Engineer: How does a small helical binder grip a surface where a few greasy side chains lie among lysines, arginines and glutamates? It has to cover the hydrophobic parts without stranding the charges. The target is the divalent-cation tolerance protein CutA, and the design is a 74-residue minibinder.

Target sequence: MSEYIIVLCTTNSKDSAKQIAKILVSGRFAACVNLVDKIDSIYSWKGEIVEDSEVLMIIKTQKALFENLKNKIEEIHPYETPEIISFDISEGSKPYLDWISENTRF

Starting binder: DEEEREREKREAIEEAEEVMRLIKSGELSDEQKYKVIDEAAKRFDNEVRFVFFDEMFRRIDKWRRENGLSSSQR

Folding the sequences together gives this model.
Amino acid sequence: MSEYIIVLCTTNSKDSAKQIAKILVSGRFAACVNLVDKIDSIYSWKGEIVEDSEVLMIIKTQKALFENLKNKIEEIHPYETPEIISFDISEGSKPYLDWISENTRF
Amino acid sequence: DEEEREREKREAIEEAEEVMRLIKSGELSDEQKYKVIDEAAKRFDNEVRFVFFDEMFRRIDKWRRENGLSSSQR
């Protein structure tokens, strides 16, 4: 069972993404956040296909911090119900995984 | 006003120093320590809050090194 996770979260602008990322890293809720600007989000809404432009945050942290990280994101995210999902890092180089531990709260 | 901003940053550094003394003097769990840090951080707005967190964790990391502790041994 992995102690480390990747969390995916989207937001409506690069400025919002940078703000969230800086708060998560500076508070050590996450070790690193990568930002992917200008993604297309395509989904069904009220029977129609909708396309939005968003920013994707790729967040690296420890599994034990997920609830704390989720709560922090919900406090500052512009959406009322932001997309916050995670999956385990099944394998990673030991120096990199150690770096995640050293730069998060646990 | 740049002088006011610099004064706020100095206050954040002083607050981190005071919080560090509190953490060292008590027998708080790691969770309780982080709650104290988070509550103290609320006194500052975004930019100054980053200064507070940076100083706080810099001091925690230094203290752990000086006492033979590390985050990997939590």

Analyst: Every structure and change in binding here is predicted, not measured. At the start, the binder's second helix meets target Arg105 through Tyr34 packing and an Asp38 salt bridge. On its third helix, Phe50 rests on target Lys22 and Ile23, Phe53 on target Ser26 and Gly27, and Phe57 on target Gly27 and Arg28. Binder Asp61 pairs with that same Arg28.

Engineer: How is binding affected by the binder mutation p.Phe57Leu?

Analyst: Negatively, in the prediction. The ring lies over target Gly27 and Arg28, whereas the leucine mutant has no reliable placement. A flat face may suit glycine's exposed backbone better than a branched chain. The start remains the running best.

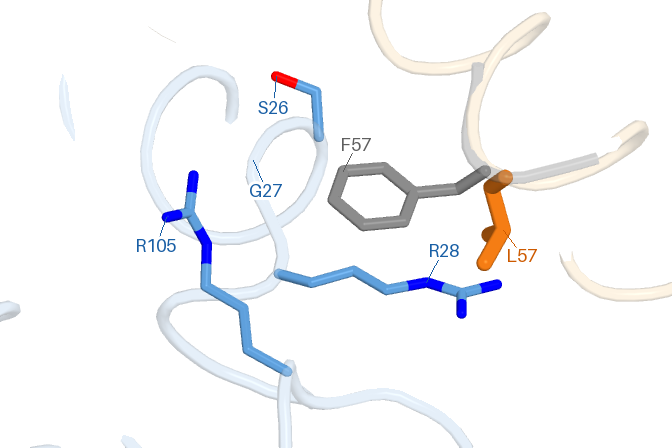
The p.Phe57Leu mutant on the earlier pose, with the old side chain gray, the new one orange, and target Ser26, Gly27, Arg28 and Arg105 blue. Dashes in these pictures mark polar contacts in a single prediction; the text counts only contacts that most of the models share.

Engineer: Is the mutant with p.Tyr34Ala, p.Phe57Tyr and p.Ser71Met a better binder than the running best?

Analyst: No, it is predicted to be far poorer. It alters rings that contact target Arg105, Gly27 and Arg28, plus a loop serine grazing target Phe106. No dependable pose emerges, and the blame cannot be divided.

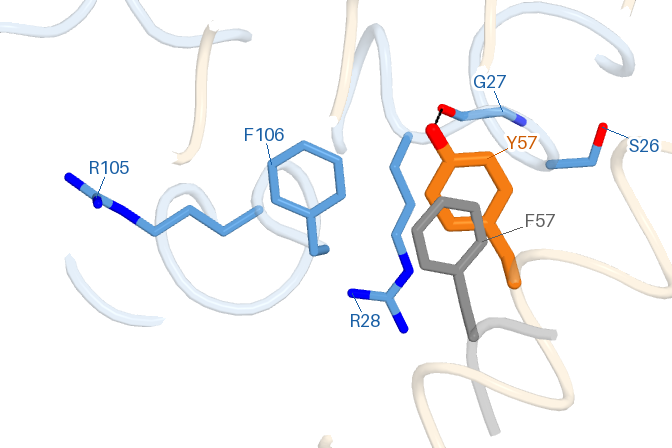
The p.Phe57Tyr site beside target Gly27, Arg28, Arg105 and Phe106.

Engineer: Does p.Tyr34Gln bind the target more tightly?

Analyst: No, predicted binding is weaker. Tyrosine leans against target Arg105, and with glutamine the complex becomes uncertain. A smaller, polar side chain probably offers too little packing surface.

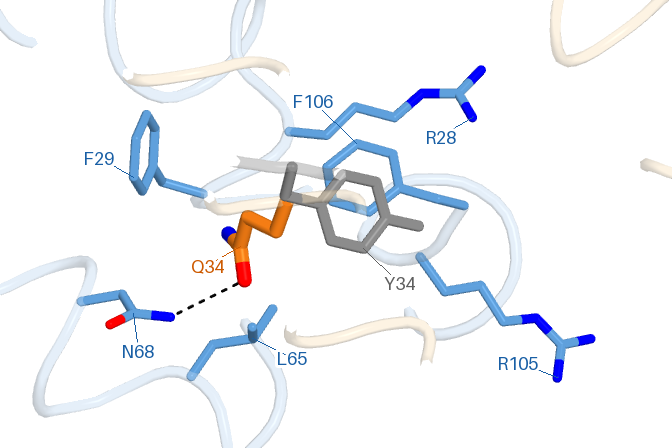
The p.Tyr34Gln site among target Phe29, Leu65, Arg105 and Phe106.

Engineer: In what direction, if any, do p.Phe50Ile, p.Phe53Val and p.Asp61Lys move binding?

Analyst: Sharply downward, as computed. The rings covering target Lys22, Ile23, Ser26 and Gly27 give way to smaller groups, and the acid paired with target Arg28 turns positive. Lost packing and repulsion are both plausible, but no trustworthy structure separates them.

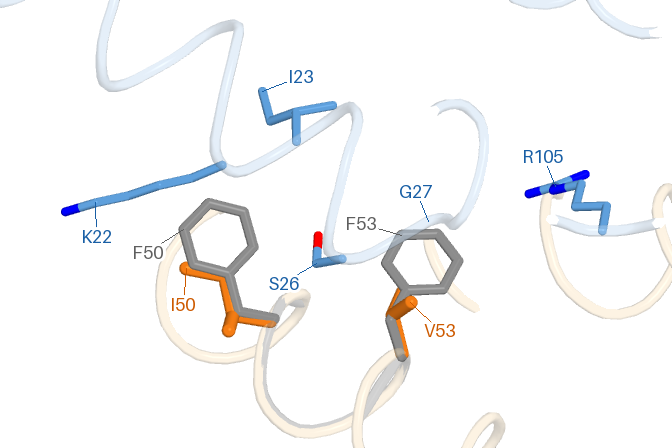
Mutations p.Phe50Ile and p.Phe53Val on the earlier pose, with target Lys22, Ile23, Ser26 and Gly27.

Engineer: How does p.Arg49Gln, on the third helix, affect binding?

Analyst: Positively, by prediction, making it the running best. Arginine has no steady partner, while glutamine touches target Ile23 and hydrogen-bonds to target Lys72. A neutral amide probably suits that lysine better than another positive charge. The binder also shifts, bringing its Tyr34, Lys42 and Asn46 against target Phe106, Glu75 and Ile23, respectively.

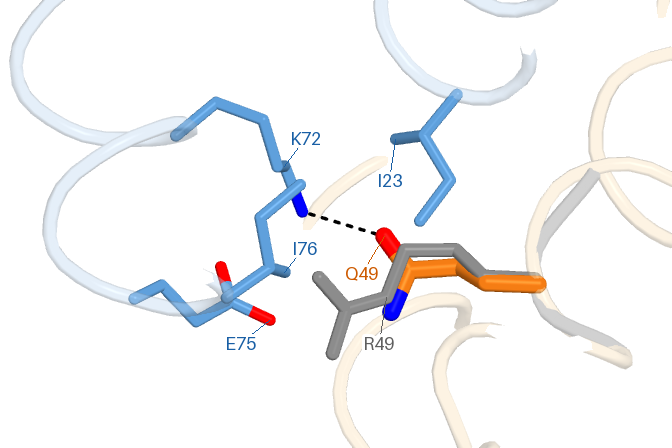
The p.Arg49Gln site with target Ile23, Lys72, Glu75 and Ile76, the old binder overlaid on the new pose.

Engineer: With Gln49 carried forward, does p.Asp38Leu make a better binder?

Analyst: No, a much poorer one is expected. In this pose the aspartate forms a salt bridge with target Lys72, despite lying near target Glu75. Leucine cannot pair with a charge, which may be why the mutant finds no convincing placement.

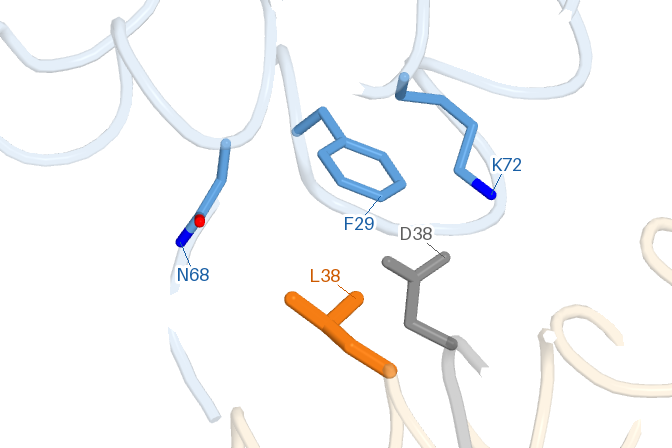
The p.Asp38Leu site near target Phe29, Asn68 and Lys72.

Engineer: Does p.Phe57Gln bind more tightly than the running best?

Analyst: No, modelled binding is far weaker. The phenylalanine now spans target Gly27, Arg28 and Phe106, and glutamine leaves the pose unresolved. Together with the leucine result, this suggests a need for the ring.

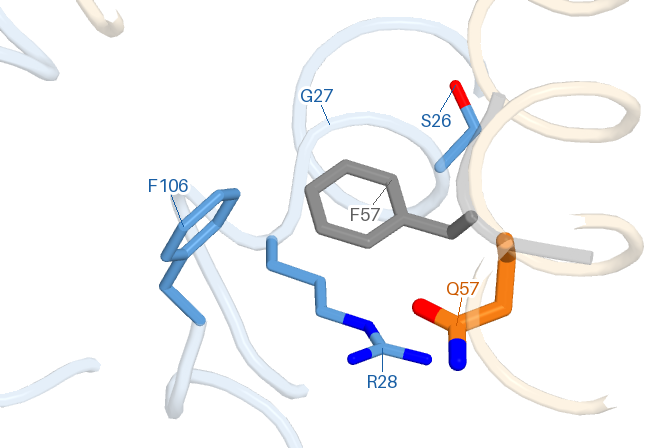
The p.Phe57Gln mutant on the earlier pose, with target Gly27, Arg28 and Phe106.

Engineer: Which way, if any, does p.Ile60Thr move binding?

Analyst: Steeply downward, in the prediction. This third-helix isoleucine contacts target Phe106, and threonine reaches both that residue and target Arg28. However, the binder shifts. Despite new contacts elsewhere, its Asn46 and Gln49 leave target Ile23 and its Phe57 leaves target Gly27, so the cost may lie in the rearrangement.

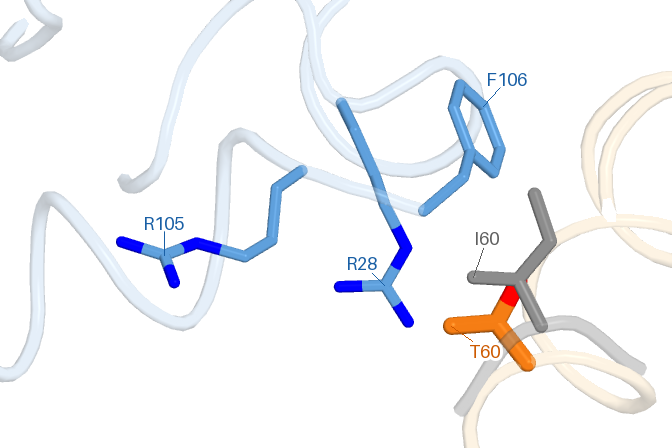
The p.Ile60Thr site with target Arg28, Arg105 and Phe106, the old binder overlaid on the new pose.

Engineer: How is binding affected by p.Asp38Glu, p.Asn46Ile and p.Phe53Leu together?

Analyst: Very negatively, as modelled. The original residues supply the salt bridge to target Lys72 and packing across target Ile23, Ser26, Gly27, Phe29 and Ile76. The mutant cannot be placed reliably, and no mutation can be singled out.

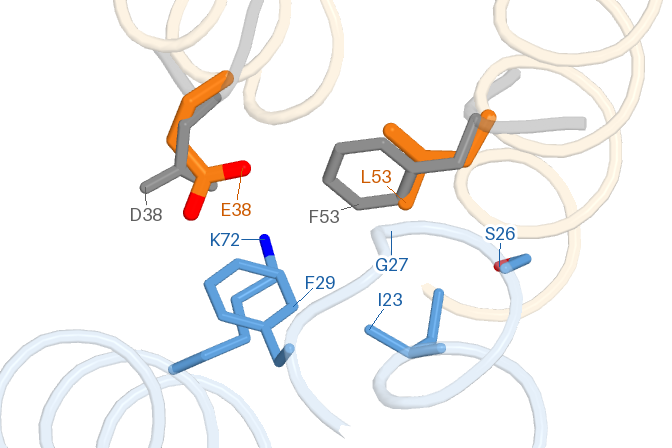
Mutations p.Phe53Leu and p.Asp38Glu with target Ile23, Gly27, Phe29 and Lys72.

Engineer: Is p.Asn46Leu an improvement on the running best?

Analyst: No, it is predicted to bind less well. Asparagine, on the third helix, meets target Ile23 and Ile76, whereas leucine meets target Gln19 and Ile76. Binder Gln49 also loses target Ile23. Uncovering that isoleucine may outweigh the contacts gained by binder Tyr34 and Asp38.

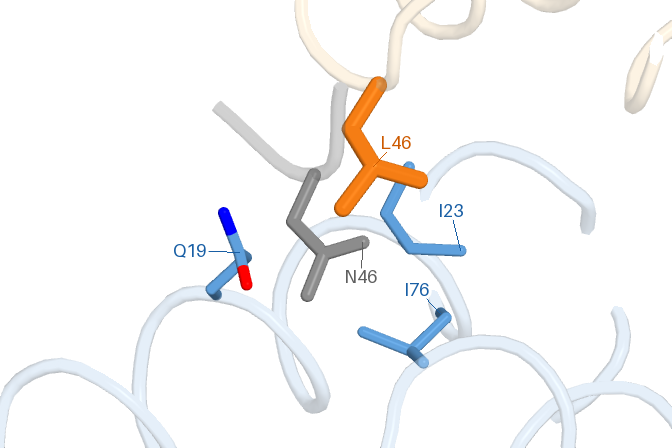
The p.Asn46Leu site beside target Gln19, Ile23 and Ile76.

Engineer: Do p.Phe53Ile, p.Asp54Thr and p.Ser72Phe tighten binding?

Analyst: No, computed binding is much weaker. Position 53 keeps target Ser26 but loses target Ile23, Gly27 and Phe29. Loop position 72 trades a backbone hydrogen bond with target Phe106 for a glancing touch on target Arg28, while position 54 still brushes target Ser26. Any of these mutations could contribute.

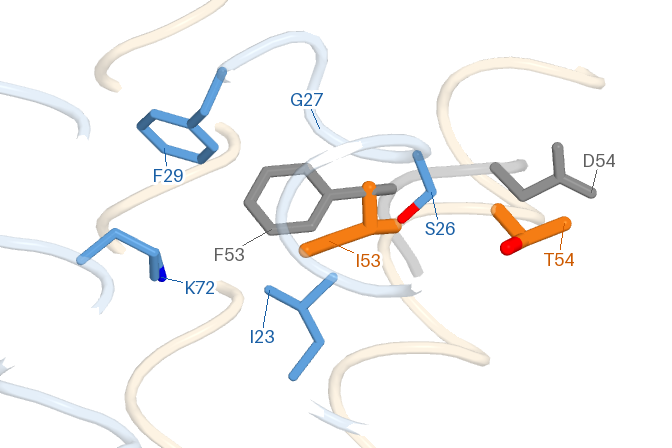
Mutations p.Phe53Ile and p.Asp54Thr with target Ile23, Ser26, Gly27 and Phe29.

Engineer: In what direction does p.Asp54Ala alone take binding?

Analyst: Far downward, by prediction. Aspartate only skims target Ser26 and alanine has no steady partner, so local contacts don't explain it. Elsewhere, binder Tyr34 gains contacts, while packing on target Ile23 and Ile76 thins.

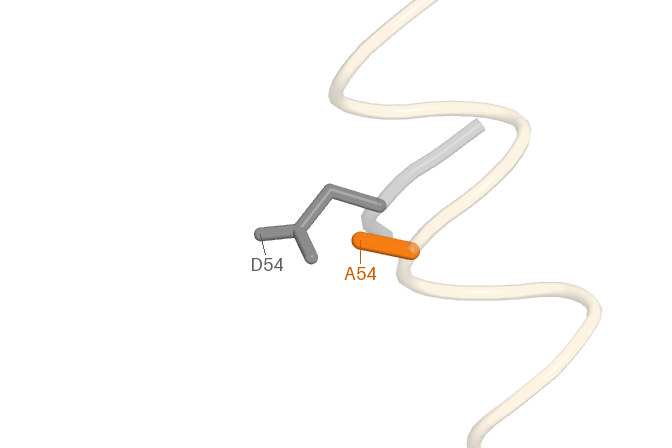
The p.Asp54Ala site, with no target residue close enough to draw.

Engineer: How is binding affected by p.Lys42Tyr, on the second helix?

Analyst: It isn't, really, in the prediction. Lysine lies against target Glu75, which tyrosine hardly reaches. Binder Tyr34 gains a hydrogen bond to the backbone of target Phe106, and binder Gln49 loses target Ile23, perhaps an even trade. The running best still carries only p.Arg49Gln.

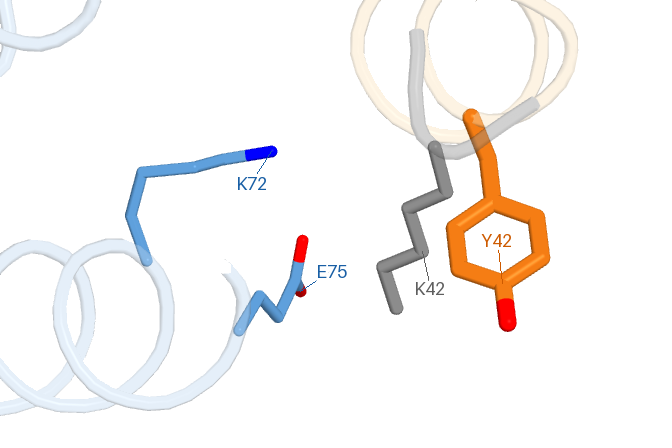
The p.Lys42Tyr site near target Lys72 and Glu75.

Engineer: Is the mutant with p.Tyr34Met, p.Phe50Val and p.Phe53Tyr the better binder?

Analyst: Yes, it is predicted to be, and all three mutations join the running best. Tyr53 keeps the ring's contacts with target Ile23, Ser26, Gly27 and Phe29, adding packing and a hydrogen bond to target Lys72. Val50 reaches target Ile23 as well as Lys22. Met34 gives up target Gly27 and Phe29, keeps target Phe106 and gains target Arg105. The new hydroxyl is an appealing explanation, but nothing isolates it.

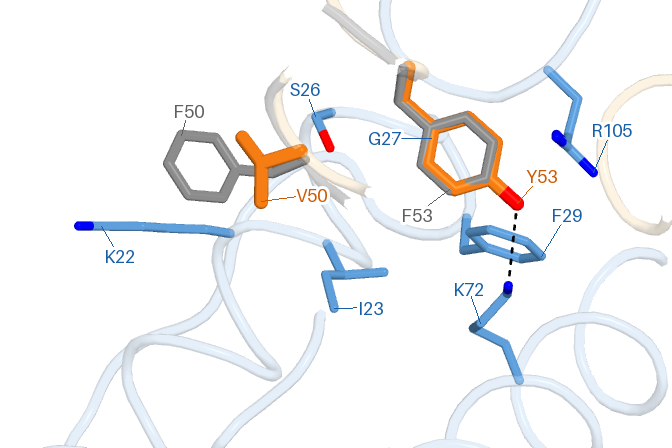
Mutations p.Phe53Tyr and p.Phe50Val with target Lys22, Ile23, Phe29 and Lys72.

Engineer: Does adding p.Ala41Leu give tighter binding?

Analyst: No, it is expected to be far weaker. Either side chain only grazes target Lys72, but binder Asp30, Asp38 and Lys42 lose packing, and binder Arg64 approaches the like-charged target Arg28. Extra bulk may disturb how the second helix sits.

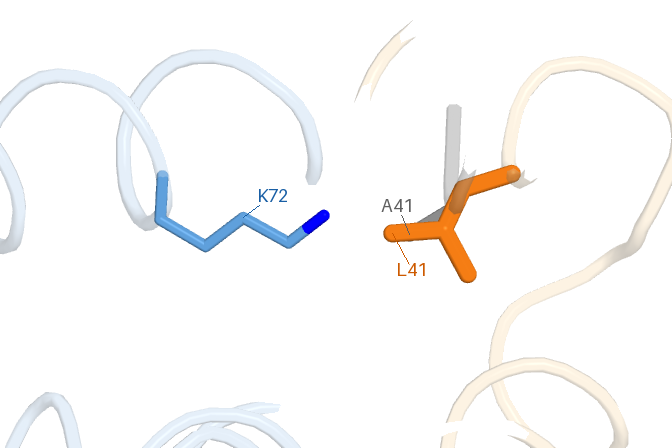
The p.Ala41Leu site beside target Lys72.

Engineer: Which way does p.Ile60Asn move binding?

Analyst: Predicted binding stays put, so isoleucine remains. Asparagine loosens the contact with target Phe106, but binder Phe57 picks that residue up, possibly compensating. Binder Gln49 slips off target Ile23. Polarity alone therefore seems unlikely to explain the threonine result, although the backgrounds differ.

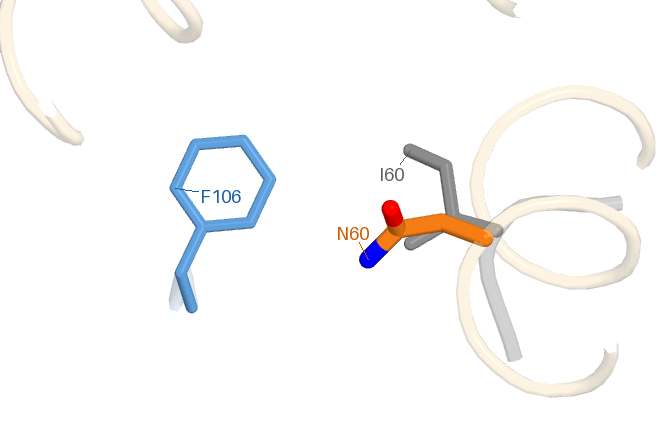
The p.Ile60Asn site beside target Phe106.

Engineer: How do p.Ala41Asp, p.Asn46Tyr and p.Gln49Tyr affect binding?

Analyst: Very negatively, as computed. The mutant replaces residues that cover target Ile23 and Ile76, including the glutamine hydrogen-bonded to target Lys72 and Glu75. Crowding by the rings or the added charge could be responsible, but there is no credible pose to inspect.

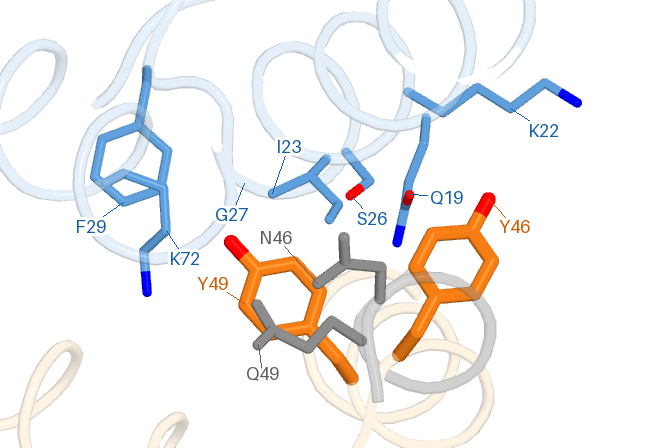
Mutations p.Gln49Tyr and p.Asn46Tyr with target Gln19, Lys22, Ile23 and Lys72.

Engineer: Is p.Asn46Ile a better binder than the running best?

Analyst: No, they are predicted to be on par, and asparagine stays. Isoleucine keeps target Ile23 and Ile76 and adds target Gln19, but binder Tyr53 loses target Ile23, which may cancel the gain.

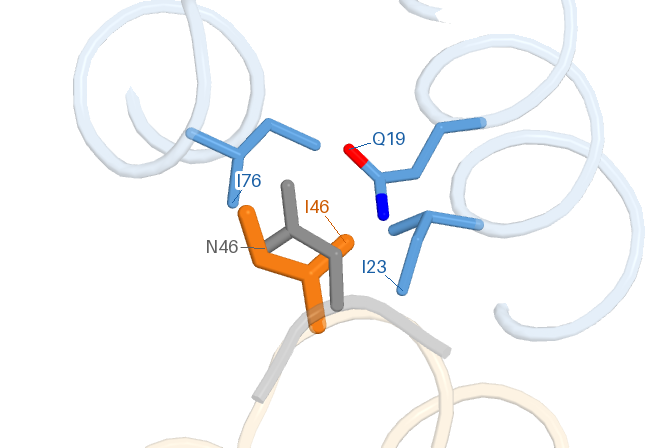
The p.Asn46Ile site with target Gln19, Ile23 and Ile76.

Engineer: Does p.Asn46Leu bind more tightly in this background?

Analyst: Yes, modelled binding is tighter, and it becomes the running best. Leucine adds target Gln19 while holding target Ile23 and Ile76, though binder Gln49 loses its hydrogen bond to target Glu75. In the earlier background this mutation gives up target Ile23, so its value seems to depend on neighbours that keep that residue covered.

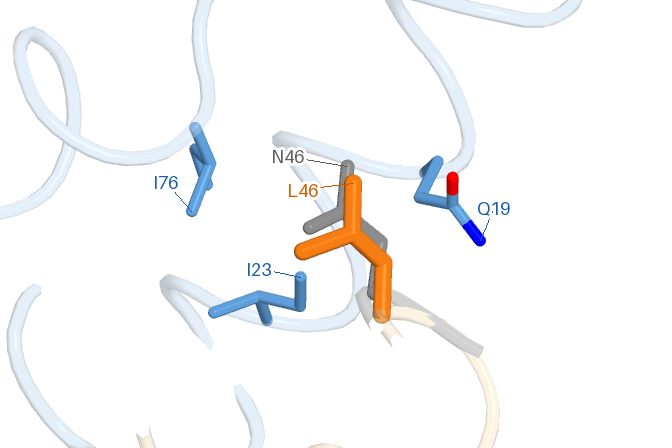
The p.Asn46Leu site among target Gln19, Ile23 and Ile76.

Engineer: Which design is best overall?

Analyst: That one, carrying p.Tyr34Met, p.Asn46Leu, p.Arg49Gln, p.Phe50Val and p.Phe53Tyr. It is predicted to bind far better than the start, with a confidently modelled interface.

Final binder: DEEEREREKREAIEEAEEVMRLIKSGELSDEQKMKVIDEAAKRFDLEVQVVFYDEMFRRIDKWRRENGLSSSQR

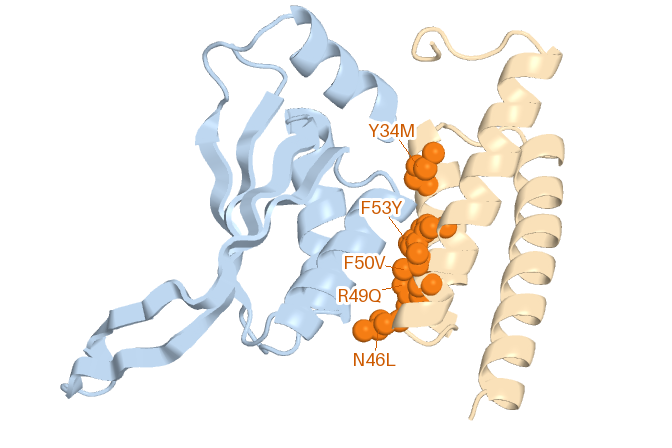
The whole final complex, with the target pale blue, the binder pale orange and side chains that differ from the start as orange spheres.

Engineer: So what does this target want from a binder?

Analyst: The predictions favor hydrophobic cover over target Ile23 and its neighbours, here from binder Leu46 and Val50, and aromatic rings at binder positions 53 and 57 around target Gly27. They favor neutral hydrogen-bonding partners for target Lys72, supplied by binder Gln49 and Tyr53. Around that core, binder Asp38 and Asp61 end up paired with target Arg105 and Arg28, while binder Met34, Lys42 and Arg74 rest on target Arg105, Glu75 and Glu102, respectively.

On the binder, they disfavor losing the ring at 57, glutamine at 34, arginine at 49, leucine at 38 or 41, alanine at 54 and threonine at 60. Aliphatic residues at 53 also fare badly, though only seen in combinations. Even lightly contacting positions can matter, and a mutation rejected in one background can deserve another look once its neighbours change.